Changing a minibinder against a Streptomyces OB-fold protein

The target was a bacterial OB-fold domain-containing protein from Streptomyces sp. WM4235.

Target sequence: MTACHHFPHLGGTSTVADAKTKATDGTPVTLTGYVIQEVGPGQYKFQDVTGTITVEISREDLPPTEFNEKTKLKIRGDVDKSDTHIRVSVDIVEITA

Starting binder sequence: SFSAGMRAVLAEALAAFIAAYRDDPELYRAYRNLYLRFQQASDGELEEILREMIEVQGRNAGYSDEEIELSYRFFRRLAEEQ

Modelled complex:
């Protein structure tokens, strides 16, 4: 069973803009885009067509295959709005082709 | 082709922005007007529409000149990959 299988019921999020404007704190999100910059230990700037957001990805959750800013990734995590800078705490990363 | 890739990227981005900012009248109108222009645009006009979209996004998000250039290169790269 997943907690986010109904868009009208759960208010699911598929873009960075939606995560910033529509998701509440702690809301699960799935985003597809690119890591364009590492901005700190385990912290990355993630970009899709609608914008950029900081994501937190633990080393053990990074894909084993080397990737760069041209590698399309699908990430899943929870929106963290506990401070003024919105982040996504990522728990799943997949390389998409 | 590059033009077909650019059309796919612009269609996806503008539709997503319109949906995301439907409750912000100024941004909604800006992205909707770009989408309408995009629908009527020749292949030669697509680059201008891309740059205008990035400027709307940059004003809203407070992009630096570097971030604007990175965004432009990002979209160009996506279009080439289509």
């Amino acid at each position: 069973m997943t907690a986010c299988h109904h868009f009208p019921h759960l208010g699911g999020t598929s873009t960075v803009a939606d995560a910033k404007t529509k998701a509440t704190d702690g809301t699960p999100v799935t985003l597809t885009g690119y890591v364009i910059q590492e901005v700190g230990p385990g912290q990355y700037k993630f970009q899709d067509v609608t914008g950029t957001i900081t994501v937190e990805i633990s080393r053990e959750d990074l894909p084993p295959t080397e990737f760069n800013e041209k590698t399309k990734l699908k990430i899943r995590g929870d929106v963290d709005k506990s401070d003024t800078h919105i982040r996504v705490s990522v728990d799943i990363v997949e390389i998409t082709a | 082709s590059f033009s077909a890739g650019m059309r796919a990227v612009l269609a996806e981005a503008l539709a997503a922005f319109i949906a995301a900012y439907r409750d912000d009248p100024e941004l909604y109108r800006a992205y909707r007007n770009l989408y309408l222009r995009f629908q009527q645009a020749s292949d030669g006009e697509l680059e201008e529409i891309l740059r205008e979209m990035i400027e709307v996004q940059g004003r809203n998000a407070g992009y630096s000149d570097e971030e604007i250039e990175l965004s432009y290169r990002f979209f160009r790269r996506l279009a080439e990959e289509q």

Every structure and outcome here comes from computation, and no binding was measured.

1. A61Q, in helix 3 of the binder, scored above the starting design. Ala61 had made no consistent contact with the target, whereas Gln61 hydrogen bonded to the target's Lys20. The longer side chain, with an amide at its tip, probably reached a partner that a methyl group could not. This mutant became the baseline.

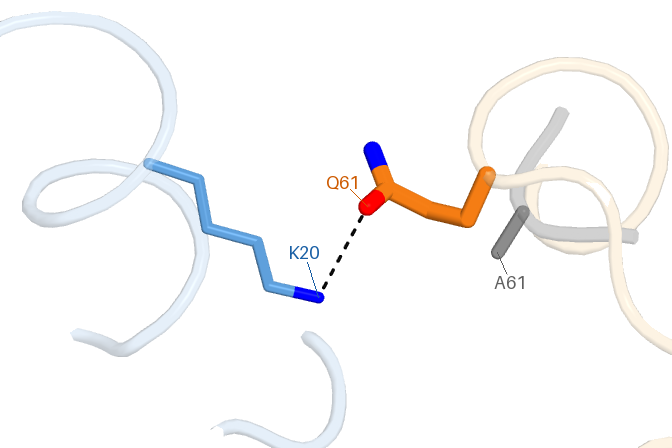
A61Q beside the target's Lys20, with the old side chain in gray, the new one in orange and target residues in blue. The close-ups each come from a single predicted structure, whose polar contacts are dashed; the description keeps to bonds found in a majority of the models.

2. A13G, in helix 1, scored far below the baseline. Ala13 had rested against the target's Val49, and with glycine the complex could no longer be modelled confidently. Glycine both removes the methyl group and tends to destabilize a helix, so either effect could have been responsible.

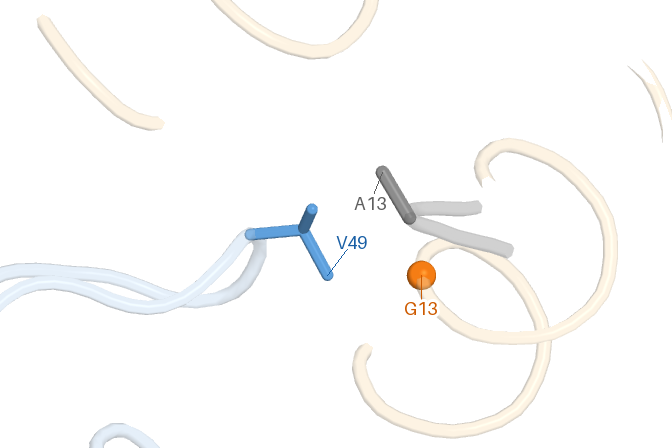
A13G and the target's Val49.

3. With M6L, also in helix 1, the mutant scored below the baseline. Neither methionine nor leucine made lasting contact with the target, so the interface offered no explanation.

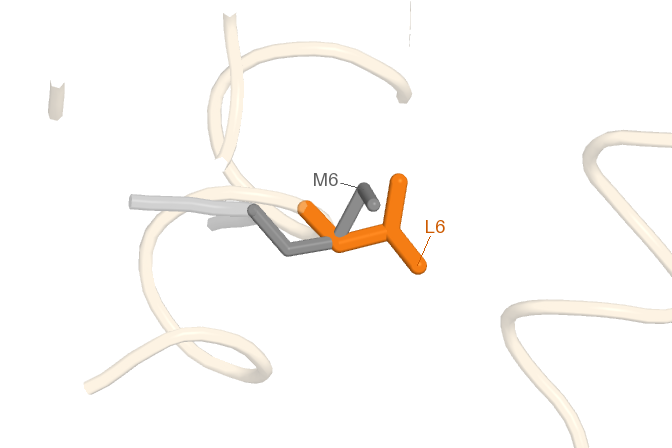
M6L, with no target residue near enough to draw.

4. F17L, in helix 1, scored far above the baseline. Leucine lay against the target's Thr50, as phenylalanine had. Elsewhere, the binder's Gln57 gained a hydrogen bond to the backbone of target Val49, and its Gln61 to the backbones of target Thr50 and Thr52, while its Ala19 lost a backbone bond to target Lys22. The smaller hydrophobic side chain may have let helix 3 settle closer to this stretch of the target. Leu17 joined Gln61 in the baseline.

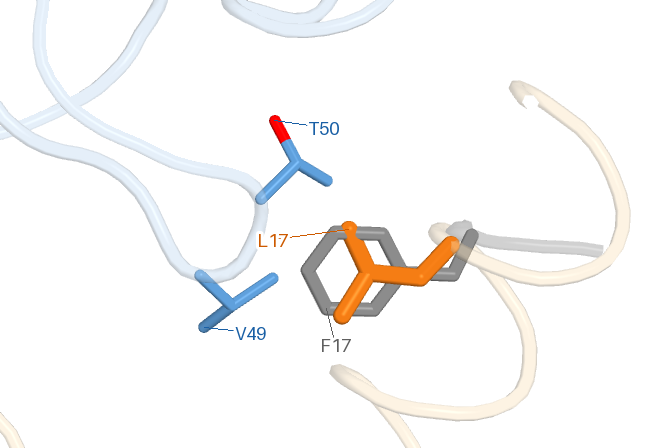
F17L with Val49 and Thr50 of the target.

5. A19K in helix 1 and F74H in helix 4 together scored far below the baseline. Ala19 had only grazed the target's Lys22, and Lys19 put a second positive charge beside it. Phe74 had covered target Tyr34, Gln47 and Asp48. His74 exchanged the Asp48 contact for Ile36 and hydrogen bonded to Gln47 and the Glu69 backbone. The binder's Tyr63 also gained a bond to target Thr52, while its Ala20 and Gln61 lost backbone bonds with target Lys22 and Thr52, respectively. Charge repulsion or the loss of a hydrophobic ring could have outweighed the new bonds, but the two changes were not separated.

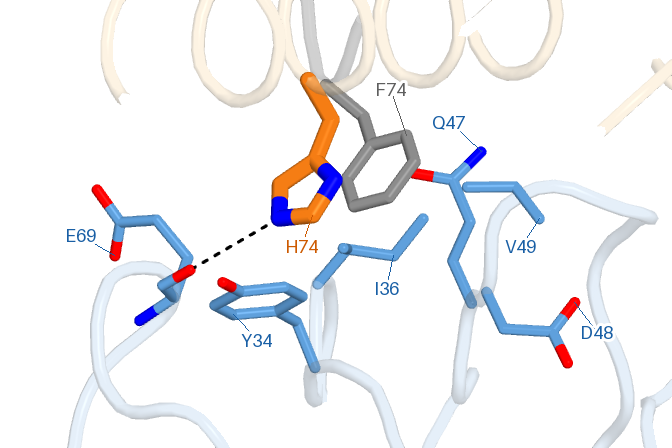
F74H among the target's Tyr34, Ile36, Gln47, Asp48, Val49 and Glu69.

6. R77W, in helix 4, scored level with the baseline. Arg77 had touched the target's Glu69 and Lys70 and hydrogen bonded to the Glu69 backbone. Tryptophan gave up Glu69 and lay against Tyr34 and Lys70, apparently an even trade of a polar contact for an aromatic one. Arginine stayed.

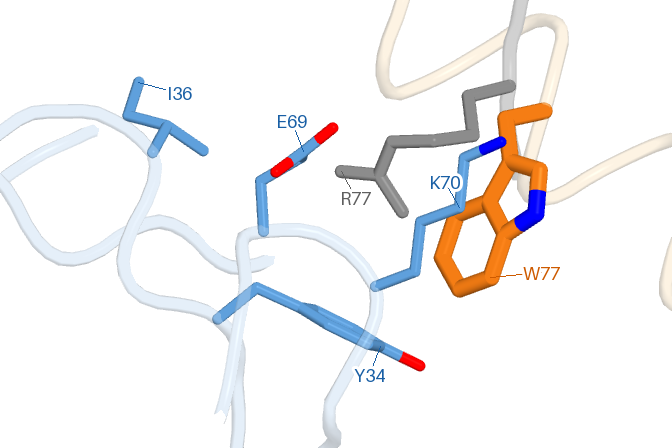
R77W near the target's Tyr34, Ile36, Glu69 and Lys70.

7. F75Y, in helix 4, left the score about where it was. The ring still met the target's Val49, and the added hydroxyl bonded to that residue's backbone. However, the binder's Gln57 lost its own bond to that backbone, and Gln61 lost those to target Thr50 and Thr52. The hydroxyl seemed to replace existing interactions without adding much, and Phe75 was retained.

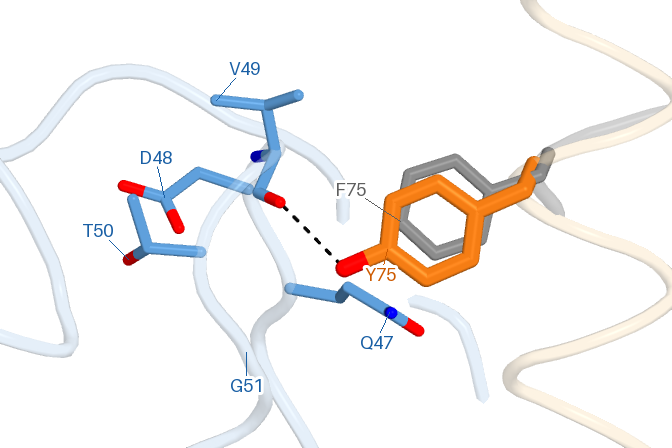
F75Y alongside the target stretch from Gln47 to Gly51.

8. The mutant combining L17Y in helix 1 with E67R in helix 4 scored far below the baseline. Leu17 had touched the target's Thr50, and Glu67 had formed a salt bridge with the target's Lys45. The prediction gave no reliable placement for the mutant, so its contacts could not be read. A bulky ring near Thr50 and a reversed charge near Lys45 were both plausible causes.

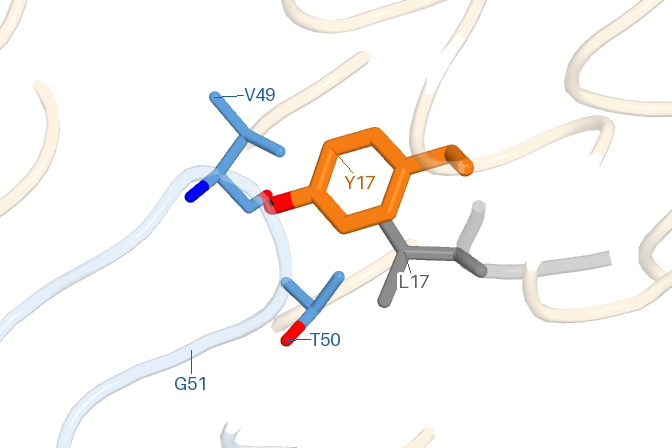
L17Y with the target's Val49, Thr50 and Gly51.

9. R22E, in the loop after helix 1, and L70Q, in helix 4, jointly scored above the baseline. Arg22 had had no stable partner, while Glu22 formed a salt bridge with the target's Lys22. Leu70 had touched target Ile36 and Gln37, and Gln70 kept Ile36 while hydrogen bonding to Gln47. Backbone bonds also rearranged: binder Ala19 gained one to target Lys22, binder Ala20 switched from Lys22 to Thr21, and binder Gln57 and Tyr63 lost theirs to target Thr50 and Thr52. Each new side chain found a complementary partner, so either could have helped. Both went into the baseline.

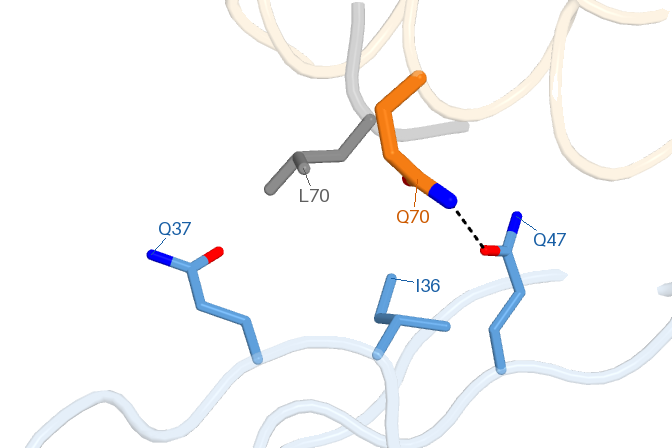
L70Q beside the target's Ile36, Gln37 and Gln47.

10. A19D, in helix 1, scored about the same as the baseline. Aspartate kept alanine's backbone bond to the target's Lys22 and added a salt bridge with it, but also sat near the target's negatively charged Asp18. Attraction and repulsion may have cancelled, and the change was not kept.

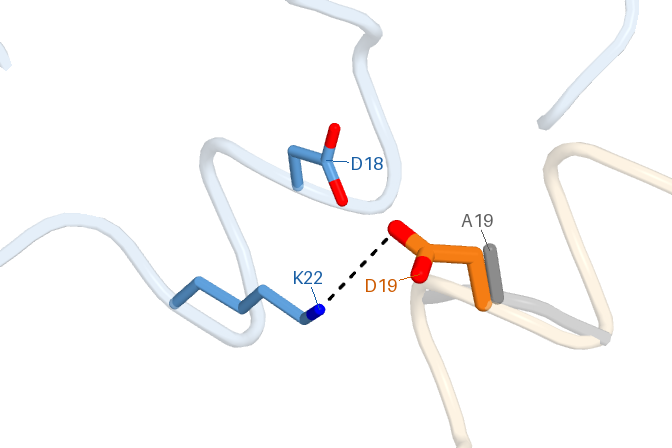
A19D with Asp18 and Lys22 of the target.

11. Pairing Q57A in helix 3 with S71V in helix 4 put the score far below the baseline. Gln57 had hydrogen bonded to the backbone of the target's Val49, and Ser71 to the target's Gln47. Ala57 had no regular contact, and Val71 only brushed Gln47. Binder Gln61 also lost its bond to the target's Thr52 backbone, and binder Phe74 came away from target Asp48. Neither new side chain can hydrogen bond, though how the cost divided between them was unclear.

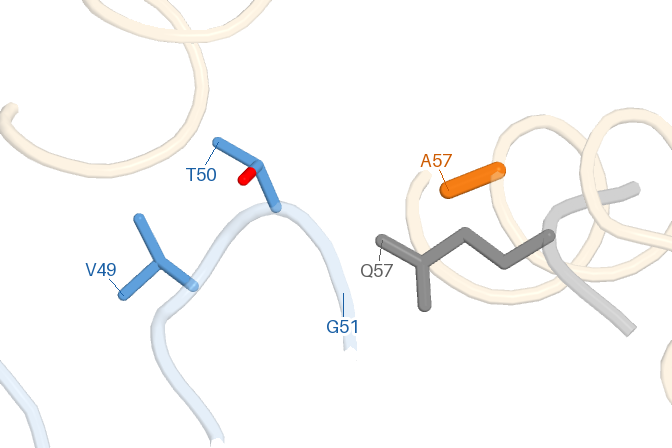
Q57A near the target's Val49, Thr50 and Gly51.

12. L78A, in helix 4, scored below the baseline. Leu78 had leaned on the target's Tyr34, which alanine no longer reached. The binder's Phe74 picked up target Val49, and its Glu81 hydrogen bonded to Tyr34, but these evidently did not make up for the hydrophobic cover on the ring.

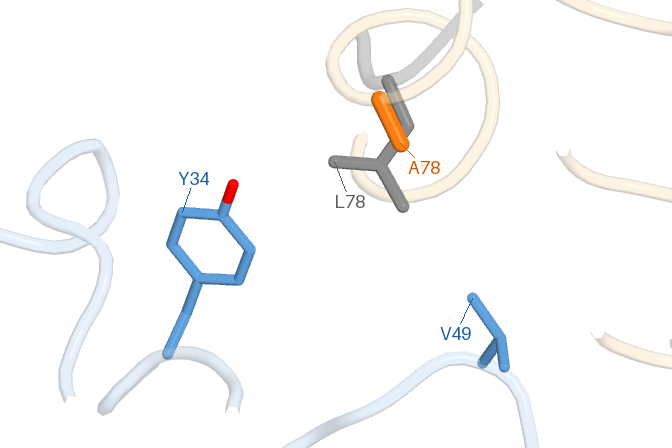
L78A with the target's Tyr34 and Val49.

13. On its own, S71A in helix 4 scored below the baseline. Without serine's hydroxyl, the hydrogen bond to the target's Gln47 gave way to a marginal contact. The binder's Tyr21 also lost touch with target Ala17. The hydroxyl appeared useful here, although the distant loss could have contributed too.

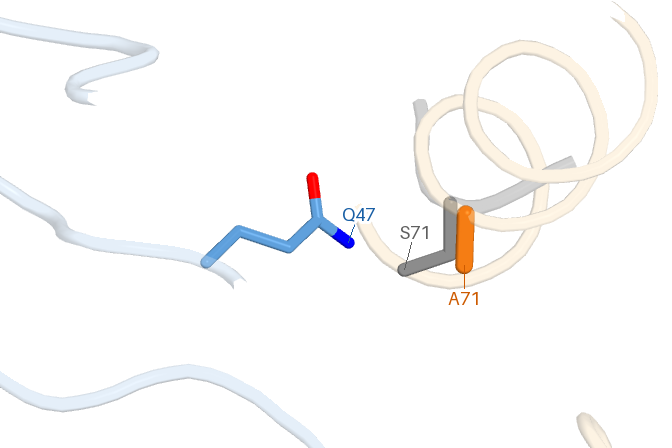
S71A and the target's Gln47.

14. Q57L, in helix 3, scored on a par with the baseline. Glutamine's bond to the backbone of target Val49 disappeared, and leucine settled against target Thr50 and Gly51. That bond was therefore dispensable, perhaps as long as a sizeable side chain still met the target. Gln57 remained.

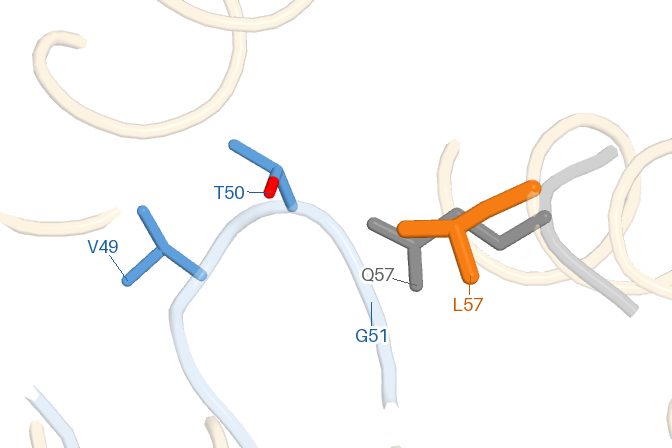
Q57L beside the target's Val49, Thr50 and Gly51.

15. A13W, in helix 1, scored far below the baseline. Tryptophan touched the target's Val49 as alanine had, but the binder moved. Its Glu12 left Val49 for a salt bridge with target Lys72, and its Leu17 came onto Val49. Binder Ala20 lost target Ala17 and took over Ala19's backbone bond to target Lys22. Taken with the glycine mutant, this suggested a tight spot with use for a methyl group and no room for an indole.

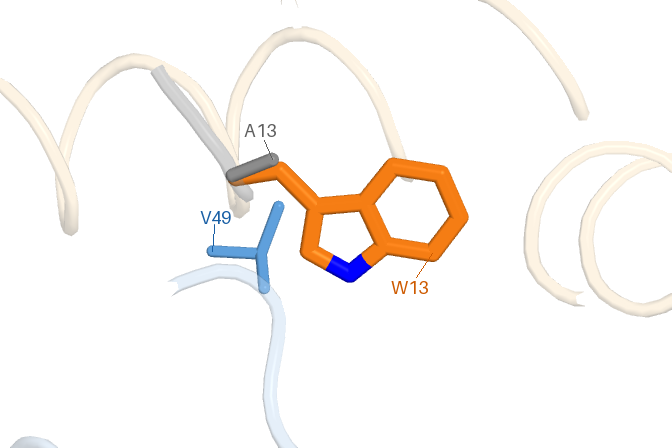
A13W and the target's Val49, with the old binder superimposed on the new pose.

16. The single change E67K, in helix 4, scored far below the baseline. Glutamate's salt bridge with the target's Lys45 was gone, and lysine only skimmed target Thr52. The binder shifted again: its Glu12 traded target Val49 for Lys72, its Leu17 and Met53 moved onto Val49, and its Ala19 and Ala20 lost contacts with target Lys22 and Ala17. The salt bridge probably helped fix the orientation. Charge reversal alone might thus have accounted for mutant 8, leaving Tyr17's effect unknown.

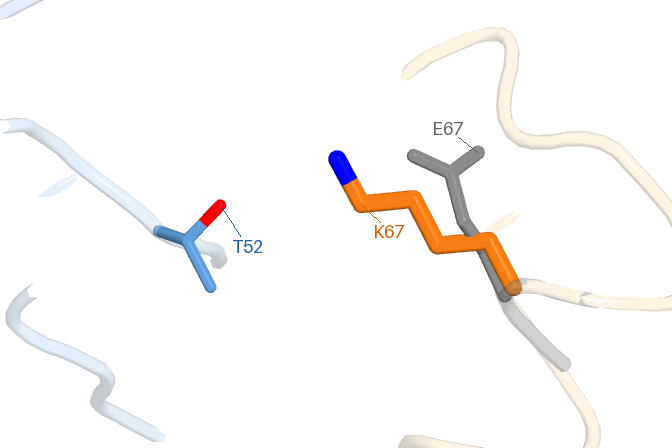
E67K and the target's Thr52, with the old binder overlaid on the new pose.

17. Q57M in helix 3, combined with S71T in helix 4, scored much like the baseline. Methionine replaced the bond to the target's Val49 backbone with a contact on Thr50, resembling leucine at this position. Threonine made only faint contact with target Gln47, without serine's hydrogen bond. That bond was apparently not essential in this combination, and the contacts did not show why this loss was tolerated when S71A was not. Neither change was kept.

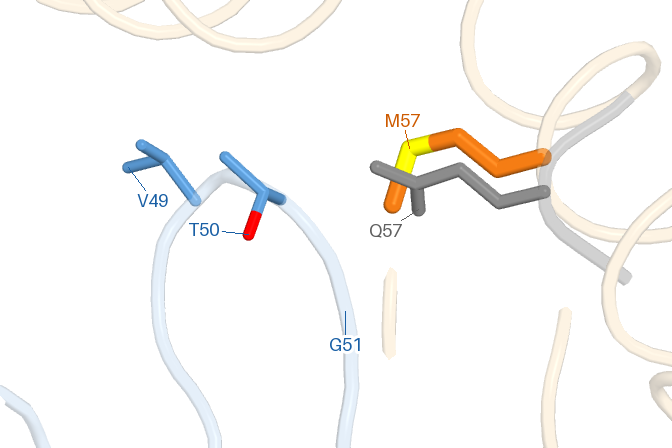
Q57M with the target's Val49, Thr50 and Gly51.

18. Q57M with Y63W, in the loop between helices 3 and 4, scored neither above nor below the baseline. Met57 again met the target's Thr50 in place of the backbone bond. Tyr63 had rested on target Thr52, whereas tryptophan only skirted Gly51 and Thr52, and the binder's Ser71 lost its bond to target Gln47. The larger ring brought no evident benefit, and the baseline stood.

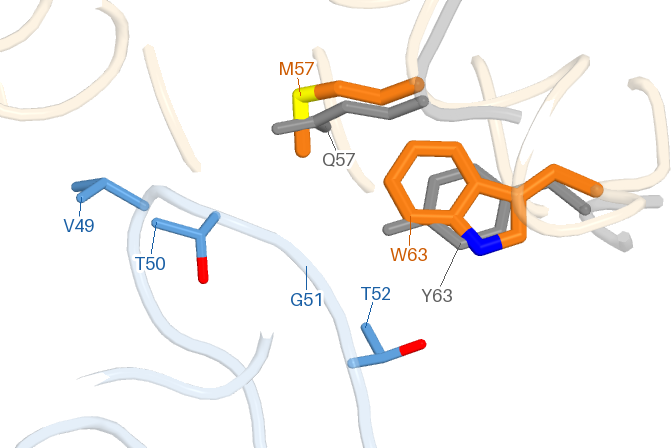
Q57M and Y63W along the target's Val49, Thr50, Gly51 and Thr52.

The best design overall was mutant 9, carrying F17L, R22E, A61Q and L70Q. It scored far above the starting design, and its interface was predicted with confidence.

Final binder sequence: SFSAGMRAVLAEALAALIAAYEDDPELYRAYRNLYLRFQQASDGELEEILREMIEVQGRNQGYSDEEIEQSYRFFRRLAEEQ

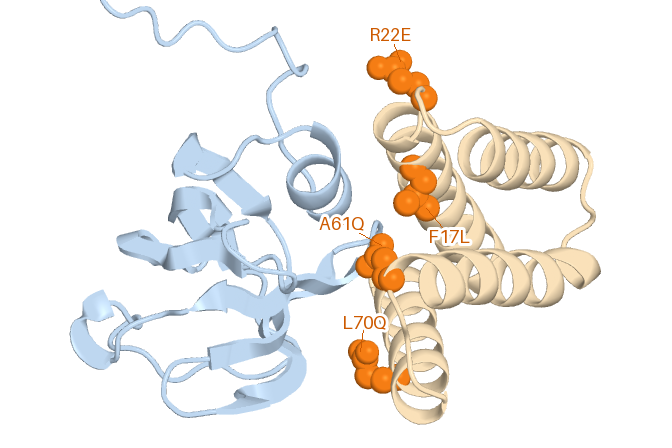
The final complex, with the target in pale blue, the binder in pale orange and side chains that differ from the start as orange spheres.

The predictions favored a close fit around the target's Val49 and Thr50, with alanine at binder position 13 and leucine over phenylalanine at 17. At binder position 61 they favored glutamine, which reached target Lys20 and the nearby Thr50 and Thr52 backbones. Position 57 accepted glutamine, leucine or methionine, and position 75 either phenylalanine or tyrosine.

Along binder helix 4, the predictions favored Glu67 opposite target Lys45, Leu78 on target Tyr34, and serine over alanine at 71, facing target Gln47. Binder Phe74 bridged target Tyr34, Gln47 and Asp48, though it was never changed alone. Glu22 and Gln70, the binder's partners for target Lys22 and Gln47, were favored as a pair.

The clearest things to avoid were glycine or tryptophan at binder position 13 and a positive charge at 67, followed by alanine at 71 or 78 and leucine at 6. The A19K/F74H and Q57A/S71V pairs were also strongly disfavored. An extra hydrogen bond or salt bridge brought no predicted gain when it displaced existing bonds or sat beside a like charge.